Nanobody substitutions against an MmcQ/YjbR family protein

The starting design was a nanobody (VHH) modelled against a largely helical face of an MmcQ/YjbR family DNA-binding protein from Mucilaginibacter. The structures and binding effects described here, however reasonable, were all computed and none was measured.

Target: MPNAYQTVNVLKLIRETLLPLPGTREGNRLGDIGFYIQKKLLCLLKADGETLSLYHHDRDILIAANPDIYYITPHFQNYPYVLVRLPLIADEELIPLLINAWKLKANKTQLKAFEMLTKPGA

Starting design, numbered sequentially along the chain: QVQLQESGGGLVQAGGSLRLSCAASGTISGDNPMGWYRQAPGKEREFVATIYITGVTRYADSVKGRFTISRDNAKNTVYLQMNSLKPEDTAVYYCAVIEFDFRRPSGSVKYWGQGTQVTVSS

Co-folded model of the target and the binder:
């Protein structure tokens, strides 16, 4: 049985990880919650609150390493996204994947803005 | 090649505070998380805290609310503020640089520090 309190907690984690990153915004997409850099989708939290579609170039490696957590459906066969079973993934694994998705989509201006945000005393 | 040097350990009474520092020499990728681990006598080395380049932090349940990790990216230095110390916090504390390999979803420590002893007397 999915736990609605875990769904709220995972959304909080995704927001805390992605929204401080330059150019990142949150949007509603047909009941799903999307995270974007400009118009580019980084990830989509599905309405069930337990599934995240996440931009990733090497999804076959993730699926091979842990098929209980990572998978695709035929719809995603030609898209560089992986589906993540959020109740099964640890935060320390999810956080780097979210940041990686941002880094893969960010442009030079956004990466420069990120460097300004990480300076000492900022 | 990176070397990590911890400082700030020592003897403190229960309820007291200590601040650990870890200075890195050499080049660290800006997207490698840094963290703290600890090892008490006769026990396995355990996770304490991690900080990611975005500023997101993660803590072991046993230290949450008492310890605060922070990072000065320009100085390649990570800190651990330890408040409300308990005798159970007695351990050698190790600074770590973590490398996330998407083929191994749990991260692994790329570089370890030498360790600094923290002793909490009752």
């Amino acid at each position: 049985m999915p736990n609605a309190y875990q769904t709220v907690n995972v959304l909080k984690l995704i927001r805390e990880t992605l929204l401080p990153l330059p150019g990142t915004r949150e949007g509603n997409r047909l009941g799903d919650i999307g995270f974007y850099i400009q118009k580019k989708l980084l990830c989509l939290l599905k309405a069930d609150g337990e599934t995240l579609s996440l931009y990733h170039h090497d999804r076959d490696i993730l699926i091979a390493a842990n098929p209980d957590i990572y998978y695709i459906t035929p719809h995603f066969q030609n898209y560089p996204y992986v589906l993540v079973r959020l109740p099964l993934i640890a935060d320390e694994e999810l956080i780097p994947l979210l940041i990686n998705a941002w880094k893969l989509k960010a442009n030079k201006t956004q990466l420069k803005a990120f460097e300004m945000l990480t300076k000492p005393g900022a | 090649q990176v070397q990590l040097q911890e400082s700030g350990g020592g003897l403190v009474q229960a309820g007291g505070s200590l601040r650990l520092s870890c200075a890195a020499s050499g080049t660290i990728s800006g997207d490698n998380p840094m963290g703290w681990y600890r090892q008490a006598p006769g026990k396995e080395r355990e996770f304490v805290a991690t900080i990611y380049i975005t500023g997101v932090t993660r803590y072991a349940d046993s230290v949450k609310g008492r310890f605060t990790i922070s990072r000065d990216n320009a100085k390649n230095t990570v800190y651990l503020q330890m408040n409300s110390l308990k005798p159970e916090d007695t351990a050698v504390y190790y600074c770590a640089v973590i490398e996330f390999d998407f083929r191994r979803p749990s991260g692994s420590v790329k570089y370890w520090g030498q360790g600094t002893q923290v002793t909490v007397s009752s």

In CDR1, D31 formed a salt bridge with target K103. In CDR2, Y52 lay against target I95 and P96, I53 against F114 and T118, T54 against L21, and V56 against E16, T17 and I95, while R58 touched target I95 and paired with D91. In CDR3, F100 met target P96 and L97, F102 met H56 and N100, R103 met I61, and P105 met E93. Each design was built from and compared with the best so far, called the parent.

Y52F/F100Y/R103T scored below the starting design and could not be placed reliably on the target. It removed a hydroxyl beside target I95 and P96, added one beside P96 and L97, and shortened the side chain reaching I61. Burying an unpaired hydroxyl can be costly, but no single substitution could be blamed.

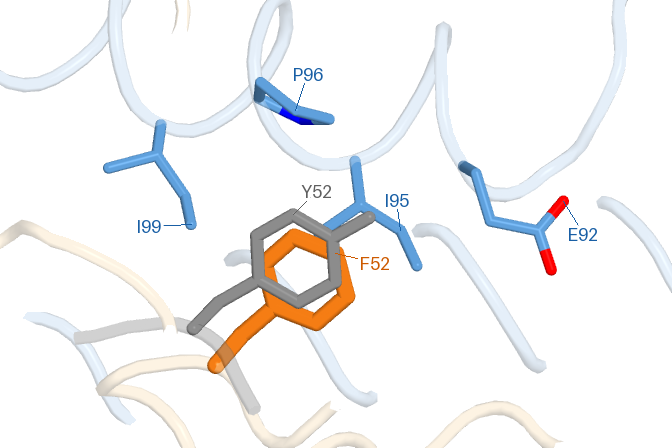
Y52F near target I95 and P96, with the old side chain in gray, the new one in orange and target residues in blue. Each close-up shows one of several predicted models, with close polar atoms joined by dashes; a bond that most other predictions lack is treated as absent in the text.

I53F/F102T/R103W also underperformed in silico, with no dependable binding mode. Larger rings replaced the binder side chains facing target F114 and I61, while a small threonine replaced the ring against H56 and N100. Crowding, lost packing or both may have contributed.

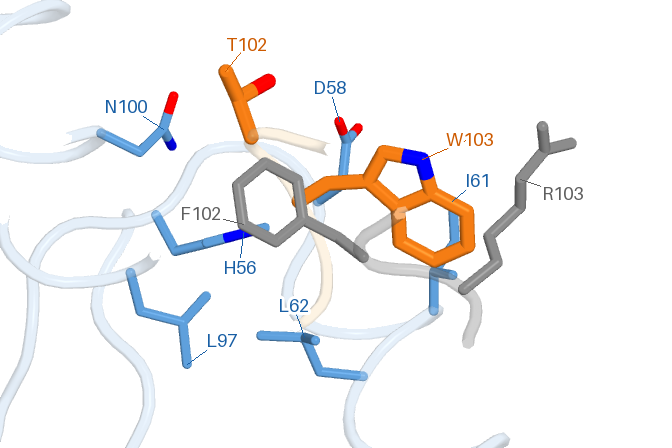
F102T and R103W overlaid on the parent's pose, near target H56, I61 and N100.

With Y52D/R58K, predicted affinity fell and the docking was again uncertain. Aspartate brought a charge to the nonpolar target residues I95 and P96, and the shorter lysine may have been unable to reproduce arginine's salt bridge with target D91. The starting design remained the parent.

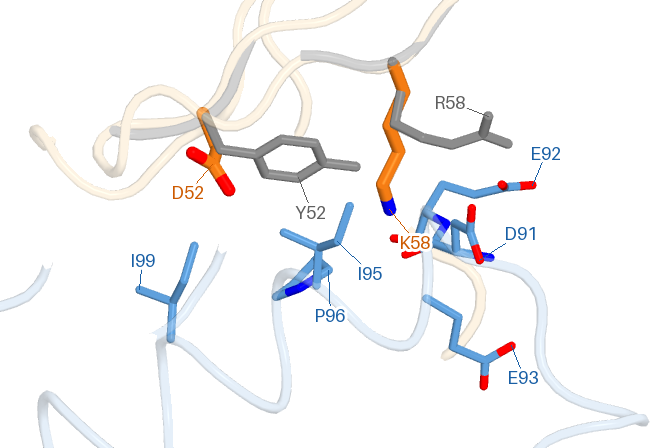
Y52D and R58K overlaid on the parent's pose, near target D91, I95 and P96.

G30I/D31F/P105L scored far above the parent and replaced it. Where glycine had made no persistent contact, I30 reached target F114 and E115. F31 gave up the salt bridge but lay among target I99, W102, K103 and F114. L105 kept proline's contact with target E93 and extended to L62, A65 and Y70, and framework N73 gained a contact with target T118. Covering hydrophobic surface in two separate places probably outweighed the lost ion pair, although each substitution's share was unknown.

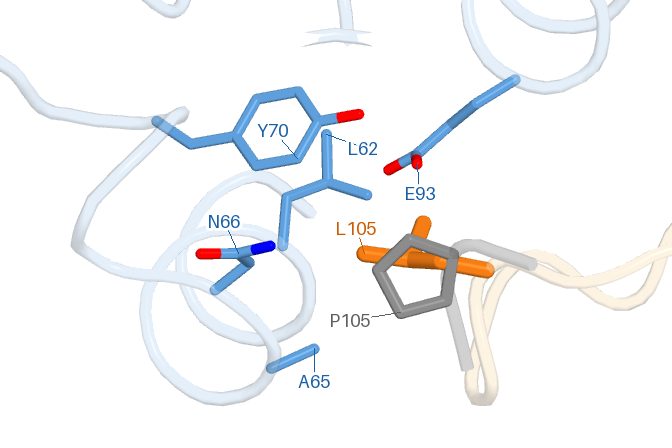
P105L among target L62, A65, Y70 and E93.

F31L/I53Y was far less likely to bind than this new parent, by the model, and its position on the target was unresolved. Leucine removed the ring that had met target I99, W102, K103 and F114, and tyrosine added bulk beside F114 and T118. Both substitutions could have disturbed the same patch.

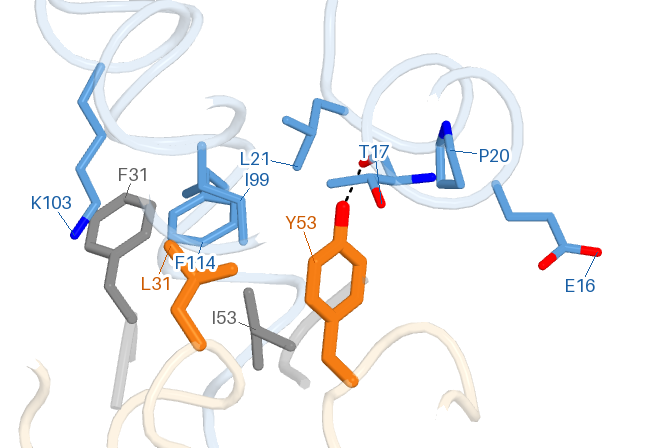
F31L and I53Y, with target L21, I99, K103 and F114.

V56Y/F100K was computed to be strongly unfavorable and yielded no trustworthy complex. Tyrosine may have been too large where valine had met target E16 and T17. Lysine might have paired with target E93, but it could not offer the flat surface that F100 had presented to P96.

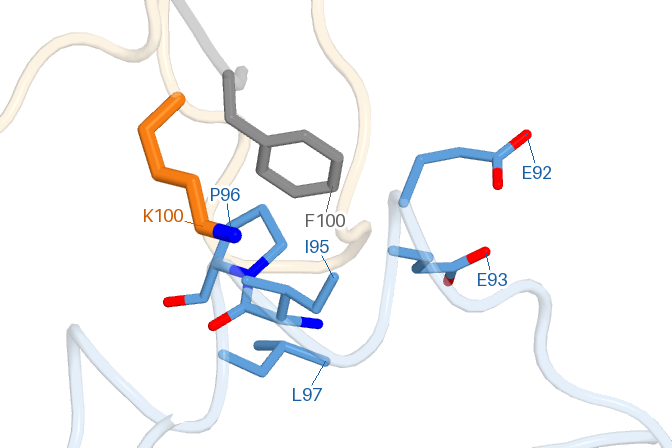
F100K overlaid on the parent's pose, near target E93 and P96.

Predicted affinity fell sharply with F31E/F100G, which also lacked a reliable placement. The design removed both the ring in the target's I99 and F114 patch and the ring over P96. Glutamate could in principle have paired with target K103, but that probably offered little in return for the lost nonpolar surface.

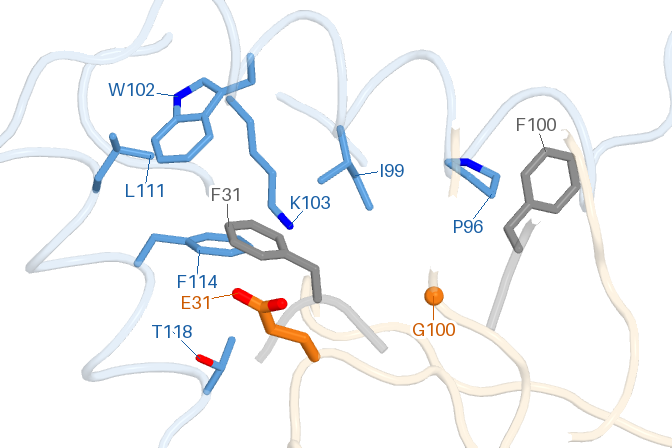
F31E and F100G, with target P96, I99, K103 and F114.

T54Q/R58E/L105V scored far below the parent, with its binding mode left in doubt. Glutamine lengthened a side chain nestled among target T17, P20, L21 and I99. Glutamate put a negative charge opposite target D91, and valine shortened the reach toward L62, A65 and Y70. Any of these could have hurt.

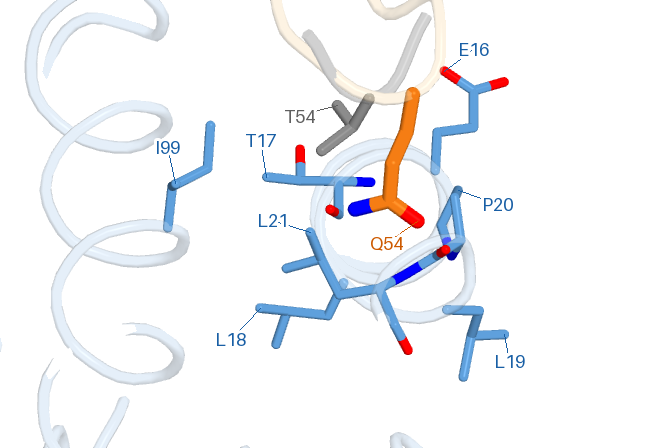
T54Q overlaid on the parent's pose, near target T17, P20, L21 and I99.

I53V/S106T outperformed the parent in silico and was carried forward. The smaller V53 kept the contact with target F114, lost T118 and gained I99. Binder position 106 had no lasting contact as either serine or threonine. Valine may have fitted more comfortably, consistent with the poor predictions for designs carrying rings at 53, but an indirect effect of S106T could not be excluded.

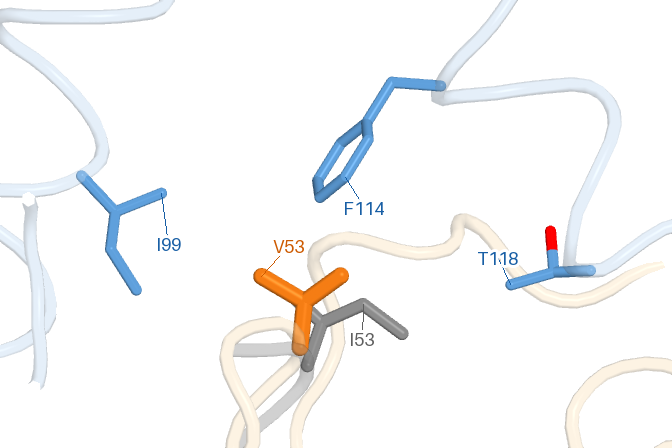
I53V beside target I99, F114 and T118.

Y52F/T54W underperformed by a wide margin in silico and could not be docked with confidence. Tryptophan was probably too large for threonine's place among target T17, P20, L21 and I99. Y52F, facing target I95 and P96, had now appeared in two lower-scoring designs, but never alone, so the value of the tyrosine hydroxyl remained open.

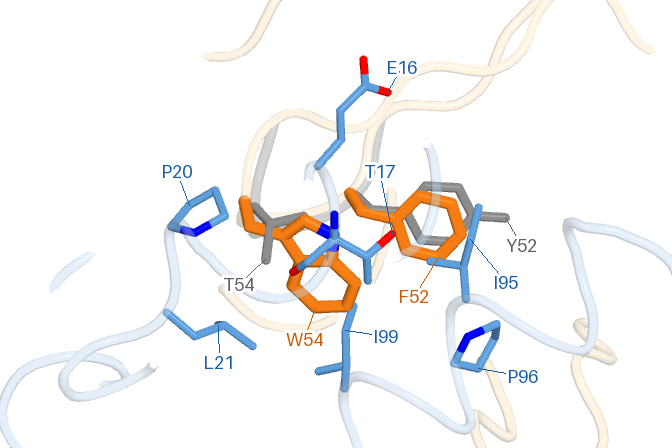
T54W and Y52F overlaid on the parent's pose, near target T17, L21, I95 and P96.

Predicted affinity rose with P33S/G107S, which became the parent. Neither position had made a consistent contact before, and afterward S33 still made none while S107 only grazed target E92. Elsewhere, I30 gained target I99, F31 gained N100 but lost W102 and F114, and Y52 lost P96. These shifts did not clearly explain the gain. Replacing proline and glycine alters backbone freedom, so the loops may have settled differently.

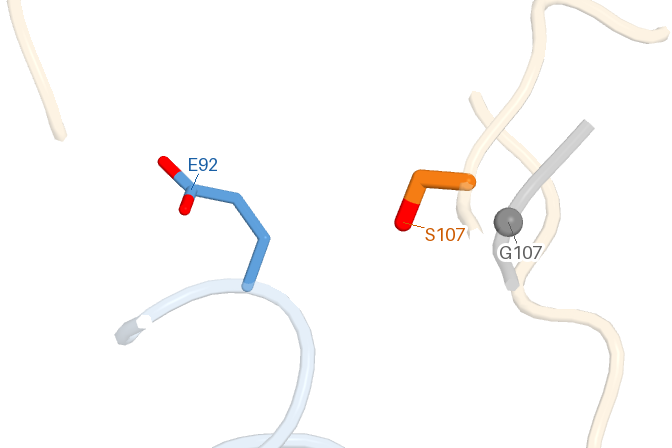
G107S beside target E92.

Y52K/F100W was computed to be highly unfavorable, and no credible pose emerged. Lysine replaced the ring against target I95 with a flexible, charged chain, while tryptophan enlarged the ring against E93 and P96. Aromatic character at binder position 100 was not enough to sustain this combination.

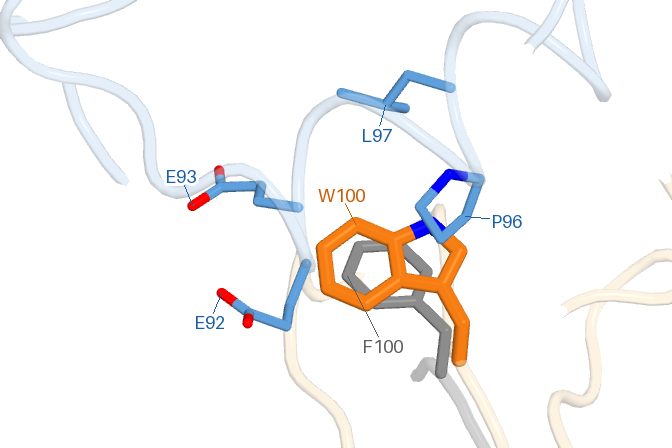
F100W overlaid on the parent's pose, near target E93 and P96.

I30S/R103K/L105F scored below the parent. S30 formed a hydrogen bond with target K103 and still touched F114, but lost isoleucine's contact with I99. Lysine at binder position 103 lost arginine's faint contacts with target I61 and A65. F105 retained target L62, A65 and E93, gained I61 and L97, and lost Y70. The new interactions apparently did not make up for the fit of the branched aliphatic side chains.

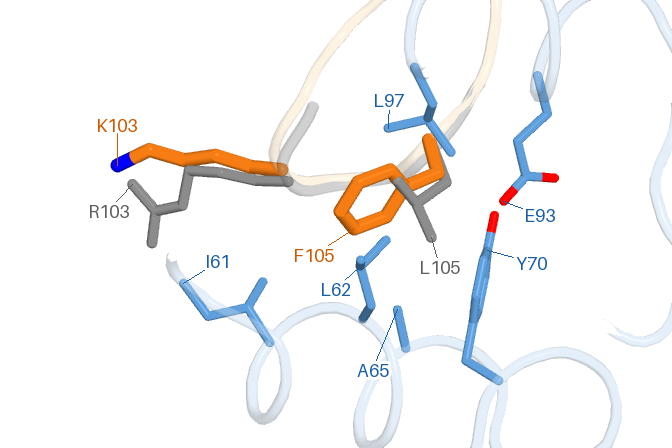
L105F and R103K, with target I61, L62, A65, Y70 and L97.

V56F/L105Y was much less likely to bind, by the model. F56 kept target I95 but left E16 and T17 for L13. Y105 kept target L62, A65 and E93 and, like F105, gained L97 while losing Y70. The larger rings may have pushed the loops out of their preferred positions, and a new salt bridge between binder R58 and target E92 did not offset the changes.

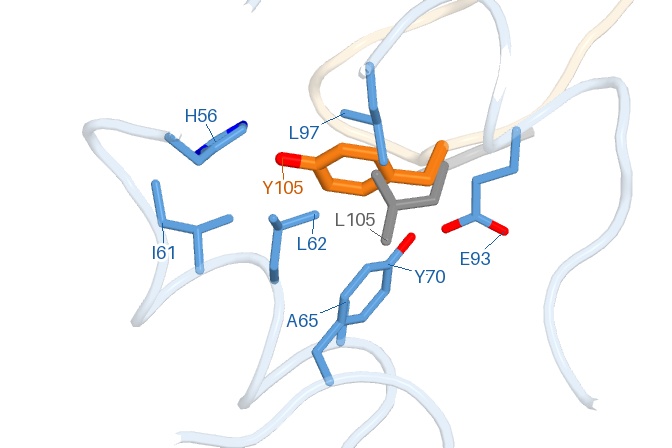
L105Y among target L62, A65, Y70, E93 and L97.

T54V/T106S left predicted affinity essentially unchanged, and the parent was kept. V54 preserved threonine's contacts with target L21 and I99 and added T17, while binder position 106 still had no regular partner. Valine and threonine are nearly the same shape, suggesting that size mattered more than the hydroxyl at 54. The result also hinted that T106 had contributed little, unless the two substitutions cancelled.

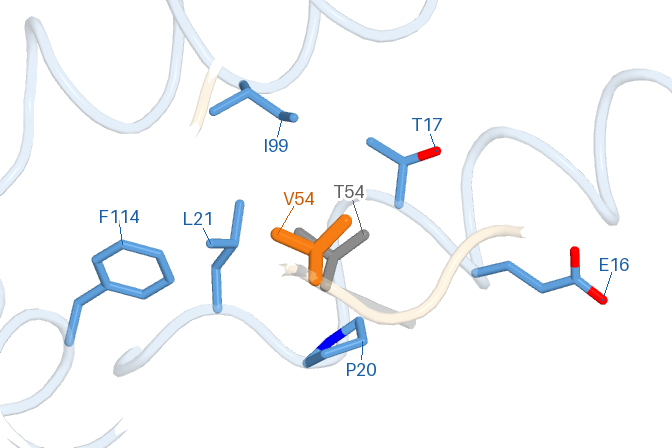
T54V among target T17, L21 and I99.

The best design overall was G30I/D31F/P33S/I53V/P105L/S106T/G107S. It scored far above the starting design and had a confidently predicted interface.

Final design: QVQLQESGGGLVQAGGSLRLSCAASGTISIFNSMGWYRQAPGKEREFVATIYVTGVTRYADSVKGRFTISRDNAKNTVYLQMNSLKPEDTAVYYCAVIEFDFRRLTSSVKYWGQGTQVTVSS

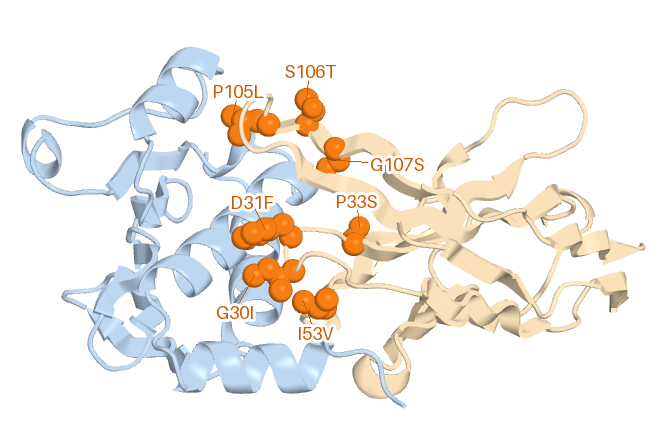
The whole final complex, with the target in pale blue, the binder in pale orange and side chains that differ from the start as orange spheres.

For this target, the predictions favored well-fitted hydrophobic side chains in two places. Binder I30, F31 and V53 together covered the patch around target I99, K103 and F114, and binder L105 covered L62, A65, Y70 and E93. Between them, the best design kept aromatic residues against the target helix, with Y52 on I95, F100 on E93 and P96, and F102 on P96, L97 and N100. Small branched side chains suited the edge near target T17 and L21, with threonine or valine at binder position 54 and valine at 56. Binder R58 supplied a salt bridge to target D91, and serines at 33 and 107 may have helped through loop shape.

The predictions disfavored designs with large rings at binder positions 53, 54, 56 or 105, charges at 31, 52 or 100, or replacements for R58. Because every substitution was made alongside others, these preferences were better supported for the combinations than for any one residue.